The binder, an antibody Fv, covered a patch of a DUF1330 domain-containing protein from Microbulbifer, formed mainly by a glutamine-rich helix, the loop after it and the start of a later helix. All effects on binding reported here, like the structures behind them, came from a structure prediction model and not from laboratory tests.

Target: MLKPLITAVCACSLSGCIYVSINDTEDLARSDSCNEPVYLVHSGSIRDTAALEDYQNALNQSLYQQRVPAYMVTEDEPVRMLSNSASATPISLITRFSCLEQAEQYWNSAENQSLASLREQAADFQIAVYPLADKVIRF

Starting design: VH: EVKLVESGGGLVAPGGSLKLSCAASGFTEEDLGSSWVRQTPEKRLEWVAYIQYEGYQKYYPDTVKGRFTISRDNAKNTLYLQMSSLKSEDTAIYYCIREVKNYKYWGQGTTLTVSS VL: DVLMTQTPLSLPVSLGDQASISCRSSQTVLSSNGQNYLEWYLQKPGQSPKLLIYRASNRASGVPDRFSGSGSGTDFTLKISRVEAEDLGVYYCFQDYNLPPTFGGGTKLEIK

Co-folded model of the target and the binder:
């Protein structure tokens, strides 16, 4: 059995808190400073279906290689288009990270950076990170 | 004390199906992922399935893809392996694995024999 | 898949001897986070494998200090400074950086 180590001292200011971690990459997955989930969103049009499958597999590989508790939430074409779209073959990949810093560390990792050519072959993606909303819209 | 206990092994004819279970107890933290690893009669260790905690991500090597399905019930703290279209080369001791922090915890194993 | 090659396949020793086991991977297991995702296991007869070393060089809890791991990237070594009877069994290296994770073929440590 492993107990979580106490997170290093948080240096707080009016603009936010900075945690000093002994093991920056591994500890971010379970630190107190990594508890505001974000979504890394790929949104675009499919260029090459085989390359997209290869990219999705490589993306899963690279997430595993980083040992962060991030996971794909969806990786599909729309079930239904509800408004006009310029794309005949839209695709979205949505990955949940425990915090923005974790998402940025993944994005800047060599494992992810090496995927840039394959990603370009797969689809015409716009890629951004969105916060978890403060309010839940219920229908 | 952490503990993983596999069950559900047995003798099955080729082409048959079997479901393995792994009950976990004593763990106080979410795992980073859970896996099944098998050990063949030749003592080779082969990883055969992975599932992340939330159940959205699953991964299989080509040797079992399409025939094996990993699943988990987090409320029961239980991991499953549904196996179908079994072949003689699937004969092995099957271990469940839970990864927590830097450690992988192994069960005691359950034996599957696929024989005519 | 990443091939993990262990040498030797069998290592006969006398009690008290030093033992050394090599593991080579066909691809790097060194992450950009600086960690080598390489583990060593010991399987004694009738038991499941037990973790000895994680991240190439860190002893797991309860593992005696006569065990040490070293190496980086593709070449790794497990050393036992003074072999005791309880150390006998089959040693496996394991990479957990690339999916699927893969094991070496094993090294049987046995008495001469």
């Amino acid at each position: 059995m492993l107990k979580p180590l106490i997170t290093a001292v948080c240096a707080c200011s009016l603009s936010g808190c900075i945690y000093v971690s002994i093991n920056d990459t591994e500890d971010l997955a379970r630190s107190d400073s990594c508890n505001e989930p974000v979504y890394l969103v790929h949104s675009g049009s499919i260029r090459d279906t085989a390359a997209l499958e290869d990219y999705q597999n490589a993306l899963n590989q690279s997430l595993y290689q980083q040992r962060v508790p991030a996971y794909m939430v969806t990786e599909d074409e729309p079930v239904r288009m509800l408004s006009n779209s310029a794309s005949a073959t839209p695709i979205s990949l949505i990955t949940r990270f425990s915090c923005l810093e974790q998402a940025e560390q993944y994005w800047n990792s060599a494992e992810n950076q090496s995927l840039a050519s394959l990603r370009e072959q797969a689809a015409d993606f716009q890629i951004a990170v969105y916060p978890l909303a403060d309010k839940v819209i219920r229908f | 004390e952490v503990k993983l206990v596999e069950s559900g092994g047995g003798l099955v004819a080729p082409g048959g199906s079997l479901k393995l279970s792994c009950a976990a107890s004593g763990f106080t933290e979410e795992d980073l992922g859970s896996s099944w690893v098998r050990q063949t009669p030749e003592k080779r260790l082969e990883w055969v399935a992975y599932i992340q905690y939330e159940g959205y991500q699953k991964y299989y090597p080509d040797t079992v893809k399409g025939r094996f399905t990993i699943s988990r019930d987090n409320a029961k703290n239980t991991l499953y392996l549904q196996m179908s279209s079994l072949k003689s080369e699937d004969t092995a001791i099957y271990y469940c694995i839970r990864e927590v922090k830097n450690y992988k915890y192994w069960g005691q194993g359950t034996t599957l024999t696929v024989s005519s | 898949d990443v091939l993990m090659t262990q040498t030797p396949l069998s290592l006969p020793v006398s009690l008290g001897d030093q033992a050394s086991i090599s593991c080579r991977s066909s691809q790097t297991v060194l992450s950009s986070n600086g960690q080598n995702y390489l583990e060593w296991y010991l399987q004694k007869p009738g038991q499941s494998p037990k973790l000895l070393i994680y991240r190439a060089s860190n002893r797991a809890s309860g593992v005696p200090d006569r065990f040490s791991g070293s190496g980086s990237g593709t070449d790794f070594t497990l050393k036992i400074s003074r072999v005791e009877a309880e150390d006998l069994g089959v040693y496996y290296c394991f990479q957990d950086y690339n999916l699927p994770p893969t094991f070496g073929g094993g090294t049987k440590l046995e008495i001469k």

Numbering is sequential along each chain, and residues not marked heavy-chain or light-chain belong to the target. At the start, CDR-H2 lay against Tyr64 and Tyr71, while CDR-L1 and CDR-L3 met the stretch from Gln61 to Arg67 and reached Glu111. Each variant was compared with the baseline, the best design up to that point.

## Variant 1: CDR-L2

Light-chain Arg55, which had no lasting target contact, was mutated to Lys. With this swap, predicted binding ended up about level with the baseline. Lysine found no partner either, and although the pose shifted and heavy-chain Glu30 lost its salt bridge to Arg30, there was no evident cost.

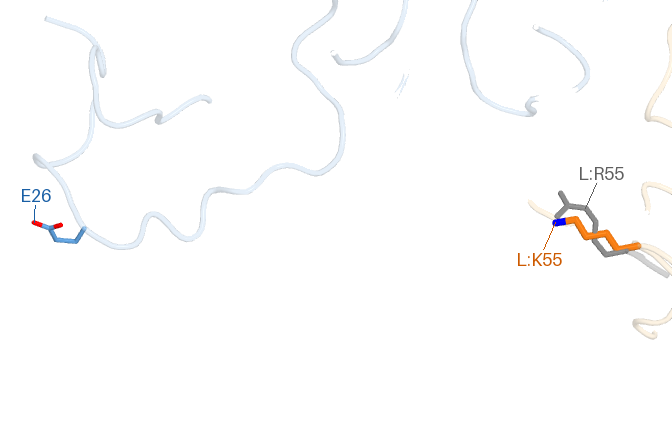
Light-chain Arg55 to Lys is shown with Glu26, with the old side chain gray, the new one orange and the target blue. Throughout, dashed lines are the polar contacts of just the one model drawn; the description keeps to bonds found in a majority of the models.

## Variant 2: CDR-L3

Light-chain Asp96 to Phe was paired with light-chain Asn98 to His. The aspartate had hydrogen-bonded to Tyr64 and formed a salt bridge with Arg67, and the asparagine had bonded to Gln65. Computed binding came out near parity. The phenylalanine rested on Arg67, the histidine grazed Gln61 and Gln65, and heavy-chain Leu32 settled against Arg67, Val68 and Pro69. New packing may have offset the lost polar contacts.

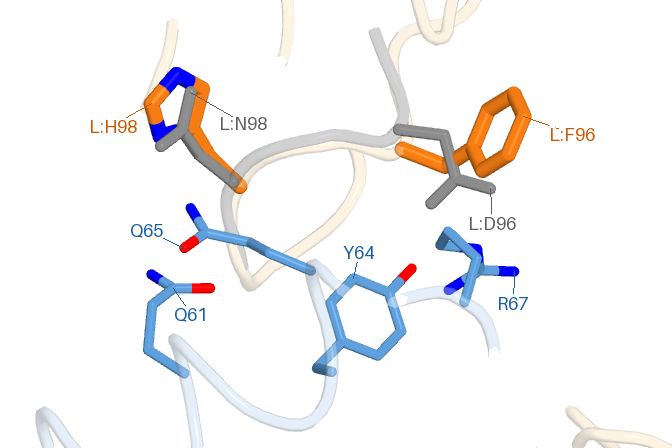
Light-chain Asp96 to Phe and Asn98 to His are shown with target Gln61, Tyr64, Gln65 and Arg67.

## Variant 3: CDR-H2 and CDR-H3

Heavy-chain Tyr50 to Arg replaced a ring lying against Tyr64, and heavy-chain Tyr105 to Gly removed one with no stable target contact. The modelled hold was neither clearly tighter nor looser. Arginine only brushed Tyr64, but heavy-chain Tyr59 moved against it, possibly compensating.

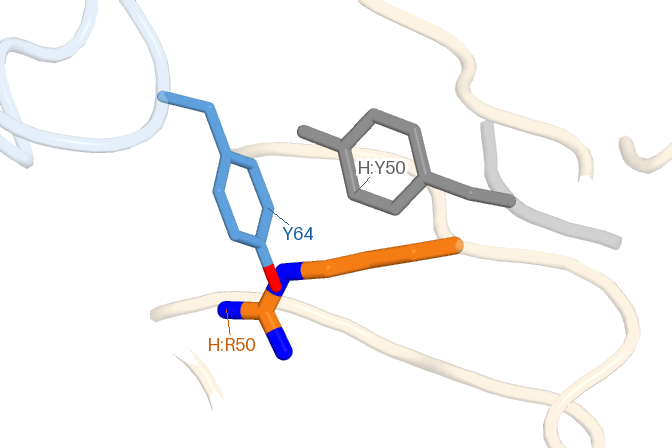
Heavy-chain Tyr50 to Arg is shown with target Tyr64.

## Variant 4: CDR-H1

Heavy-chain Leu32 to Phe enlarged a residue that scarcely reached Arg30. In this variant the predicted hold was stronger, and it became the baseline. In a shifted pose the ring packed against Tyr64 and Arg67, heavy-chain Tyr56 met Val73, and light-chain Asn33 hydrogen-bonded to the Gln66 backbone. A flat aromatic face probably suited both the tyrosine ring and the arginine's planar, charged tip.

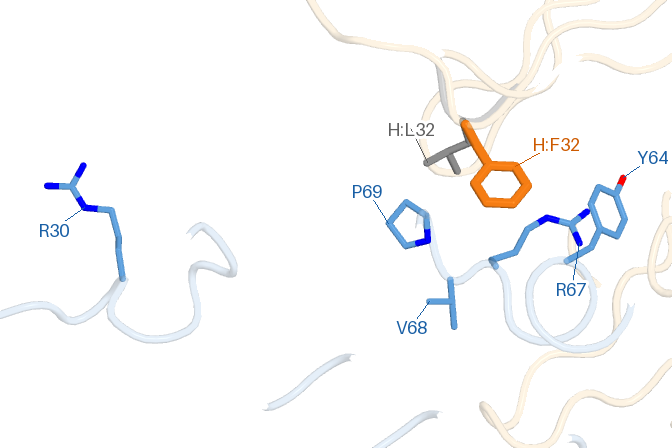
Heavy-chain Leu32 to Phe is shown with target Arg30, Tyr64, Arg67, Val68 and Pro69.

## Variant 5: CDR-H2

Heavy-chain Glu54 to Asp shortened a side chain resting on Tyr71. The swap produced a weaker predicted binder. Aspartate merely skimmed Pro69, and neighbouring CDR-H2 residues lost packing against Tyr71, Val73 and Asn60. Since the charge was unchanged, reach was probably what mattered.

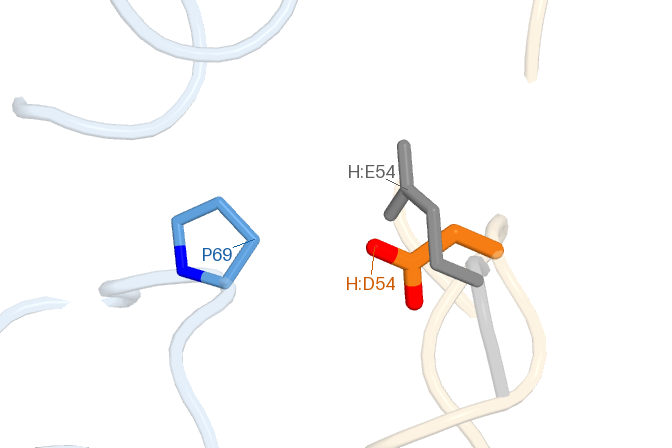
Heavy-chain Glu54 to Asp is shown with target Pro69.

## Variant 6: CDR-L1 and CDR-L3

Light-chain Tyr37 to Glu and light-chain Asp96 to Thr altered two partners of Arg67, a packing ring and a salt-bridging acid. The computed result was a large loss. The binder adopted a different pose, with glutamate making no steady contact and threonine bonding through its backbone to Tyr64 and Arg67. Replacing the aspartate had been tolerated in variant 2, so losing the ring, or both partners together, was the likelier cause.

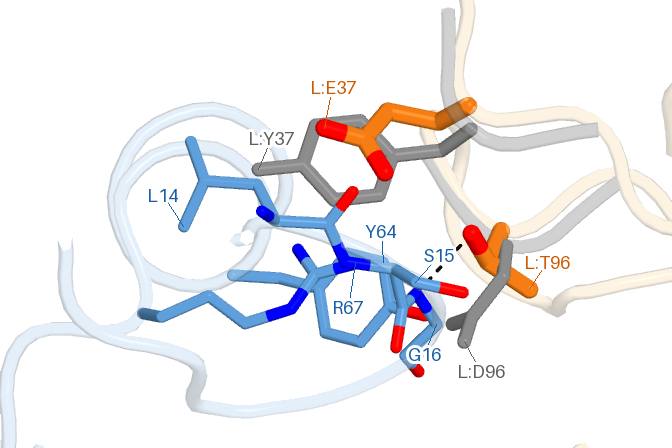
Light-chain Tyr37 to Glu and Asp96 to Thr are shown with target Leu14, Ser15, Gly16, Tyr64 and Arg67.

## Variant 7: CDR-L3

Light-chain Leu99 to Arg came with light-chain Pro101 to Ser. The leucine had packed against Tyr64 and bonded through its backbone to Gln61, while the proline grazed Tyr64. The effect was a tighter predicted hold, and both mutations entered the baseline. Arginine kept the leucine's contacts and added hydrogen bonds to Gln61 and the Asn60 backbone, while serine stayed marginal. A long stem with a polar tip plausibly suited this helix, though neither mutation was tested alone.

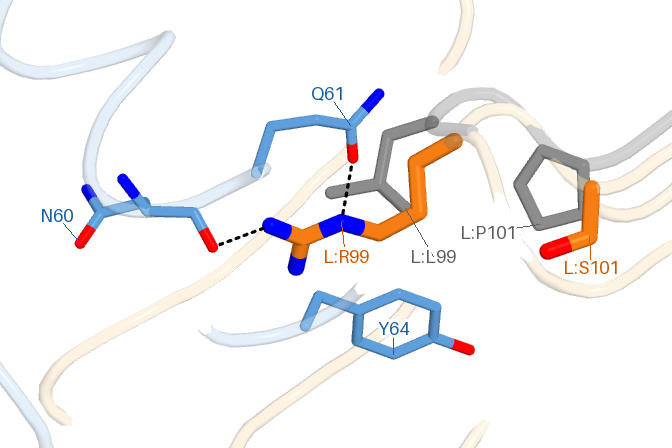
Light-chain Leu99 to Arg and Pro101 to Ser are shown with target Asn60, Gln61 and Tyr64.

## Variant 8: CDR-L1

Light-chain Ser31 to Asn changed a residue hydrogen-bonded to the Gln65 backbone. Here the modelled hold was far weaker. That bond survived, but the pose shifted, breaking bonds from light-chain Asn33 to Gln66 and from light-chain Arg99 to Gln61. The larger side chain may have pushed its surroundings out of register.

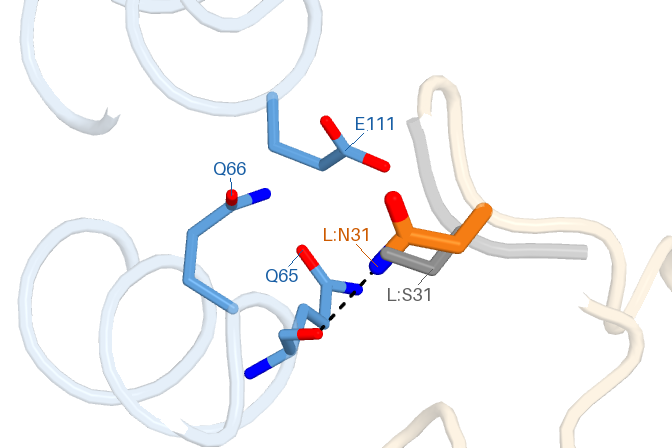
Light-chain Ser31 to Asn is shown with target Gln65, Gln66 and Glu111.

## Variant 9: CDR-L2

Light-chain Arg55 to Gln removed a charge that had no regular partner on the target. With glutamine swapped in, expected binding stayed about the same. The new residue also made no lasting contact, suggesting that this position contributed little.

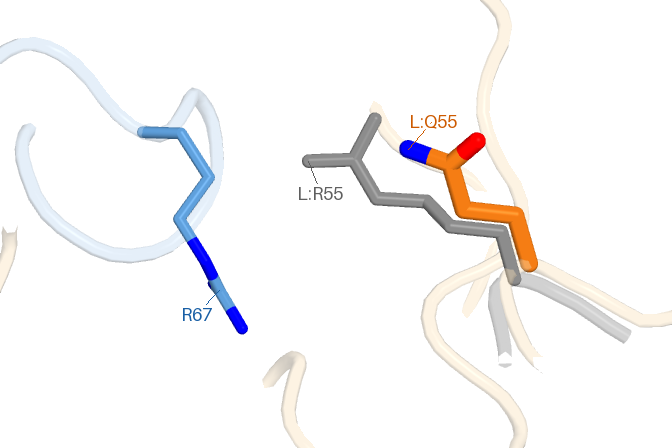
Light-chain Arg55 to Gln is shown with target Arg67.

## Variant 10: CDR-L1

Light-chain Asn33 to Leu was combined with light-chain Tyr37 to Phe. The asparagine had bonded to the Gln66 backbone, and the tyrosine had lain against Arg67. The prediction was a loss relative to the baseline. Phenylalanine preserved the packing, but leucine disengaged and light-chain Ser31 lost its bond to Gln65, pointing to the missing amide as the likelier cause.

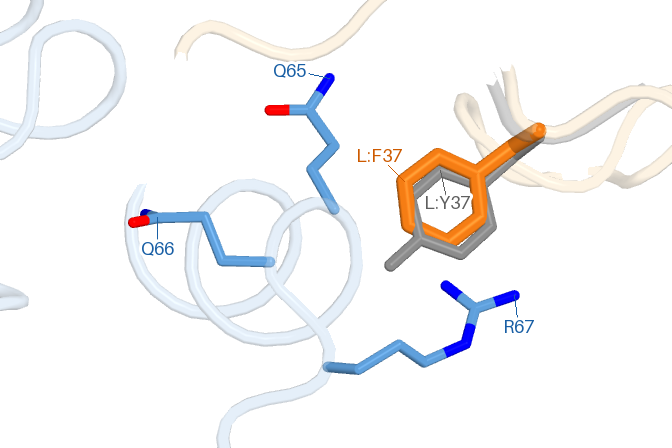
Light-chain Tyr37 to Phe is shown with target Gln65, Gln66 and Arg67.

## Variant 11: CDR-L1 and CDR-L3

Light-chain Ser32 to Asp and light-chain Tyr97 to Asn replaced two hydrogen-bond partners of Glu111, the tyrosine also covering Gln65. The computed hold became much looser. Aspartate bonded to the Glu111 backbone but brought two negative charges together, and asparagine made only glancing contacts. Repulsion and lost packing could both have contributed.

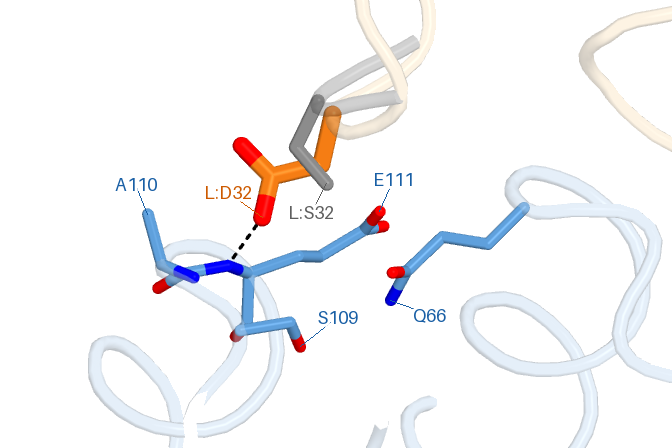
Light-chain Ser32 to Asp is shown with target Gln66, Ser109, Ala110 and Glu111.

## Variant 12: CDR-H3

Heavy-chain Asn102 to Gly removed a side chain with no persistent target contact. In this variant the predicted hold was essentially unchanged. The glycine backbone bonded to Glu26 in a shifted pose, and the contacts did not explain why this brought no gain.

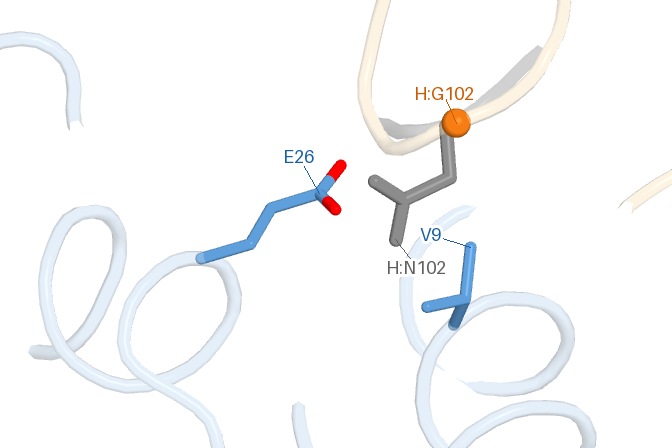
Heavy-chain Asn102 to Gly is shown with target Val9 and Glu26.

## Variant 13: CDR-L1

Light-chain Ser32 to Tyr and light-chain Asn33 to Ala changed residues bonded to Glu111 and the Gln66 backbone, respectively. These swaps left a weaker predicted binder. Tyrosine leaned on Ala110 and Glu111, but both side-chain hydrogen bonds disappeared, as did that from light-chain Ser31 to Gln65. Added packing apparently could not replace this network.

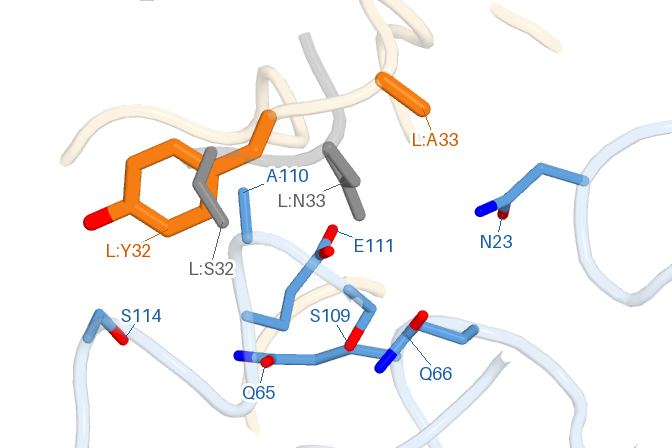
Light-chain Ser32 to Tyr and Asn33 to Ala are shown with target Gln65, Gln66, Ala110 and Glu111.

## Variant 14: CDR-H2 and CDR-L1

Heavy-chain Glu54 to Val altered a contact with Tyr71, and light-chain Ser31 to Arg altered one with the Gln65 backbone. Modelled binding showed a large loss. No reliable pose emerged, so contacts could not explain it, although both positions had already proved sensitive to milder mutations.

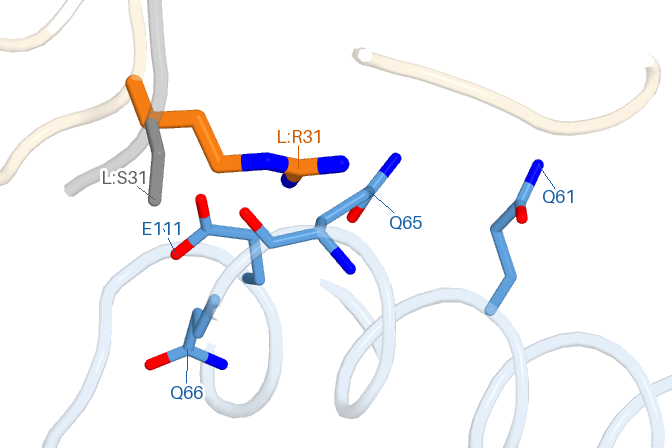
Light-chain Ser31 to Arg is laid onto the baseline pose with target Gln61, Gln65, Gln66 and Glu111.

## Variant 15: CDR-L1

Light-chain Asn33 to Leu, this time alone, replaced the amide bonded to the Gln66 backbone. The effect was a looser predicted hold. Leucine again found no partner, and light-chain Ser31 again let go of Gln65. This mutation could therefore account for variant 10, and the asparagine probably helped position the loop.

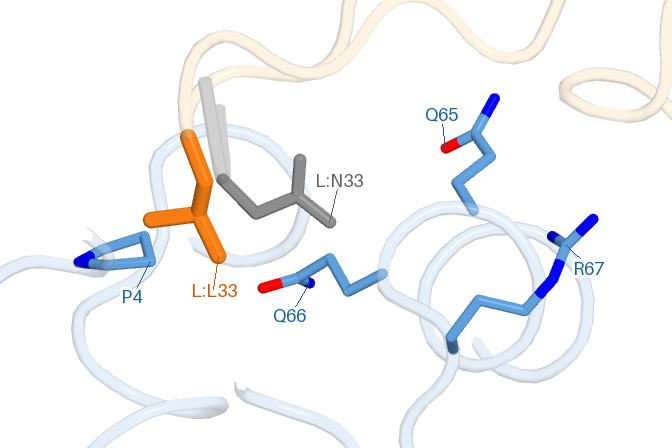
Light-chain Asn33 to Leu is shown with target Pro4, Gln65, Gln66 and Arg67.

## Variant 16: CDR-H2 and CDR-L1

Heavy-chain Tyr50 to Arg and light-chain Ser32 to Thr changed partners of Tyr64 and Glu111, respectively. In this variant the computed hold was weaker. Both new residues kept those partners, but heavy-chain Phe32 left Tyr64, Arg67 and Pro69 for Glu26 and Arg30. That displacement may explain the contrast with variant 3, which predated the phenylalanine, though the threonine could also have been responsible.

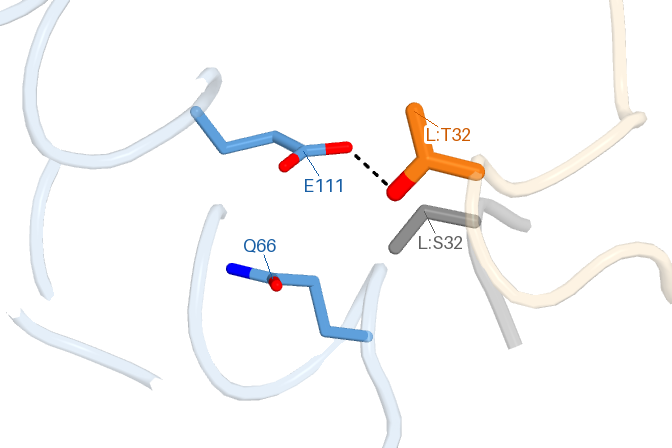
Light-chain Ser32 to Thr is shown with target Gln66 and Glu111.

## Variant 17: CDR-H2 and CDR-L1

Heavy-chain Tyr50 to Glu and light-chain Tyr37 to Thr removed rings lying against Tyr64 and Arg67, respectively. With both swapped in, the binder was predicted to be weaker. Threonine still met Arg67, but glutamate hardly reached Tyr64, which also lost packing from heavy-chain Phe32 and a hydrogen bond from light-chain Asp96. New contacts at Asn60 and Met72 apparently did not compensate.

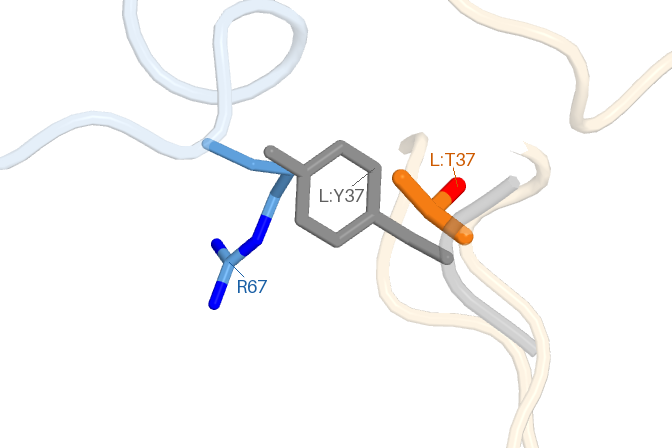
Light-chain Tyr37 to Thr is shown with target Arg67.

## The final design and what the target favored

The best design was variant 7, carrying heavy-chain Leu32 to Phe, light-chain Leu99 to Arg and light-chain Pro101 to Ser. Its predicted binding was far better than the starting design's, and its interface was modelled with moderate confidence.

Final design: VH: EVKLVESGGGLVAPGGSLKLSCAASGFTEEDFGSSWVRQTPEKRLEWVAYIQYEGYQKYYPDTVKGRFTISRDNAKNTLYLQMSSLKSEDTAIYYCIREVKNYKYWGQGTTLTVSS VL: DVLMTQTPLSLPVSLGDQASISCRSSQTVLSSNGQNYLEWYLQKPGQSPKLLIYRASNRASGVPDRFSGSGSGTDFTLKISRVEAEDLGVYYCFQDYNRPSTFGGGTKLEIK

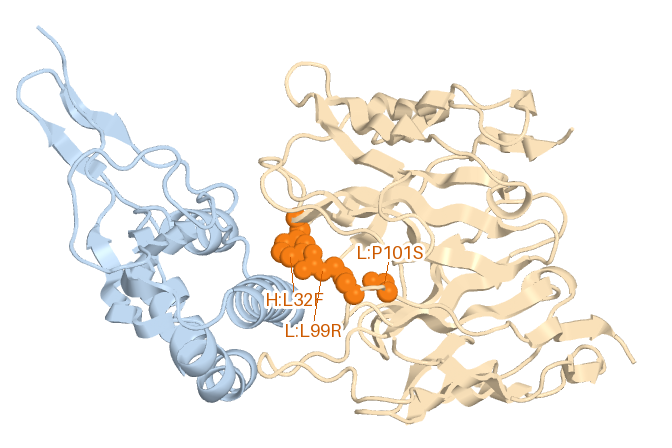
The final complex is shown with the target pale blue, the binder pale orange and the mutated side chains as orange spheres.

The predictions favored aromatic packing around Tyr64 and Arg67, supplied by heavy-chain Phe32, heavy-chain Tyr50 and light-chain Tyr37. Light-chain Asp96 and heavy-chain Glu99 balanced the charge of Arg67, although the aspartate was replaceable in one early variant. Long side chains suited heavy-chain position 54, where glutamate reached Tyr71, and probably light-chain position 99, where arginine bonded to Asn60 and Gln61. Light-chain Ser31, Ser32 and Asn33 provided the small polar groups preferred beside target Gln65, Gln66 and Glu111, supported by light-chain Tyr97.

The predictions disfavored enlarging light-chain Ser31, making light-chain Asn33 nonpolar and shortening heavy-chain Glu54. Paired mutations also argued, less directly, against placing an acid beside Glu111 or stripping the rings from around Tyr64 and Arg67.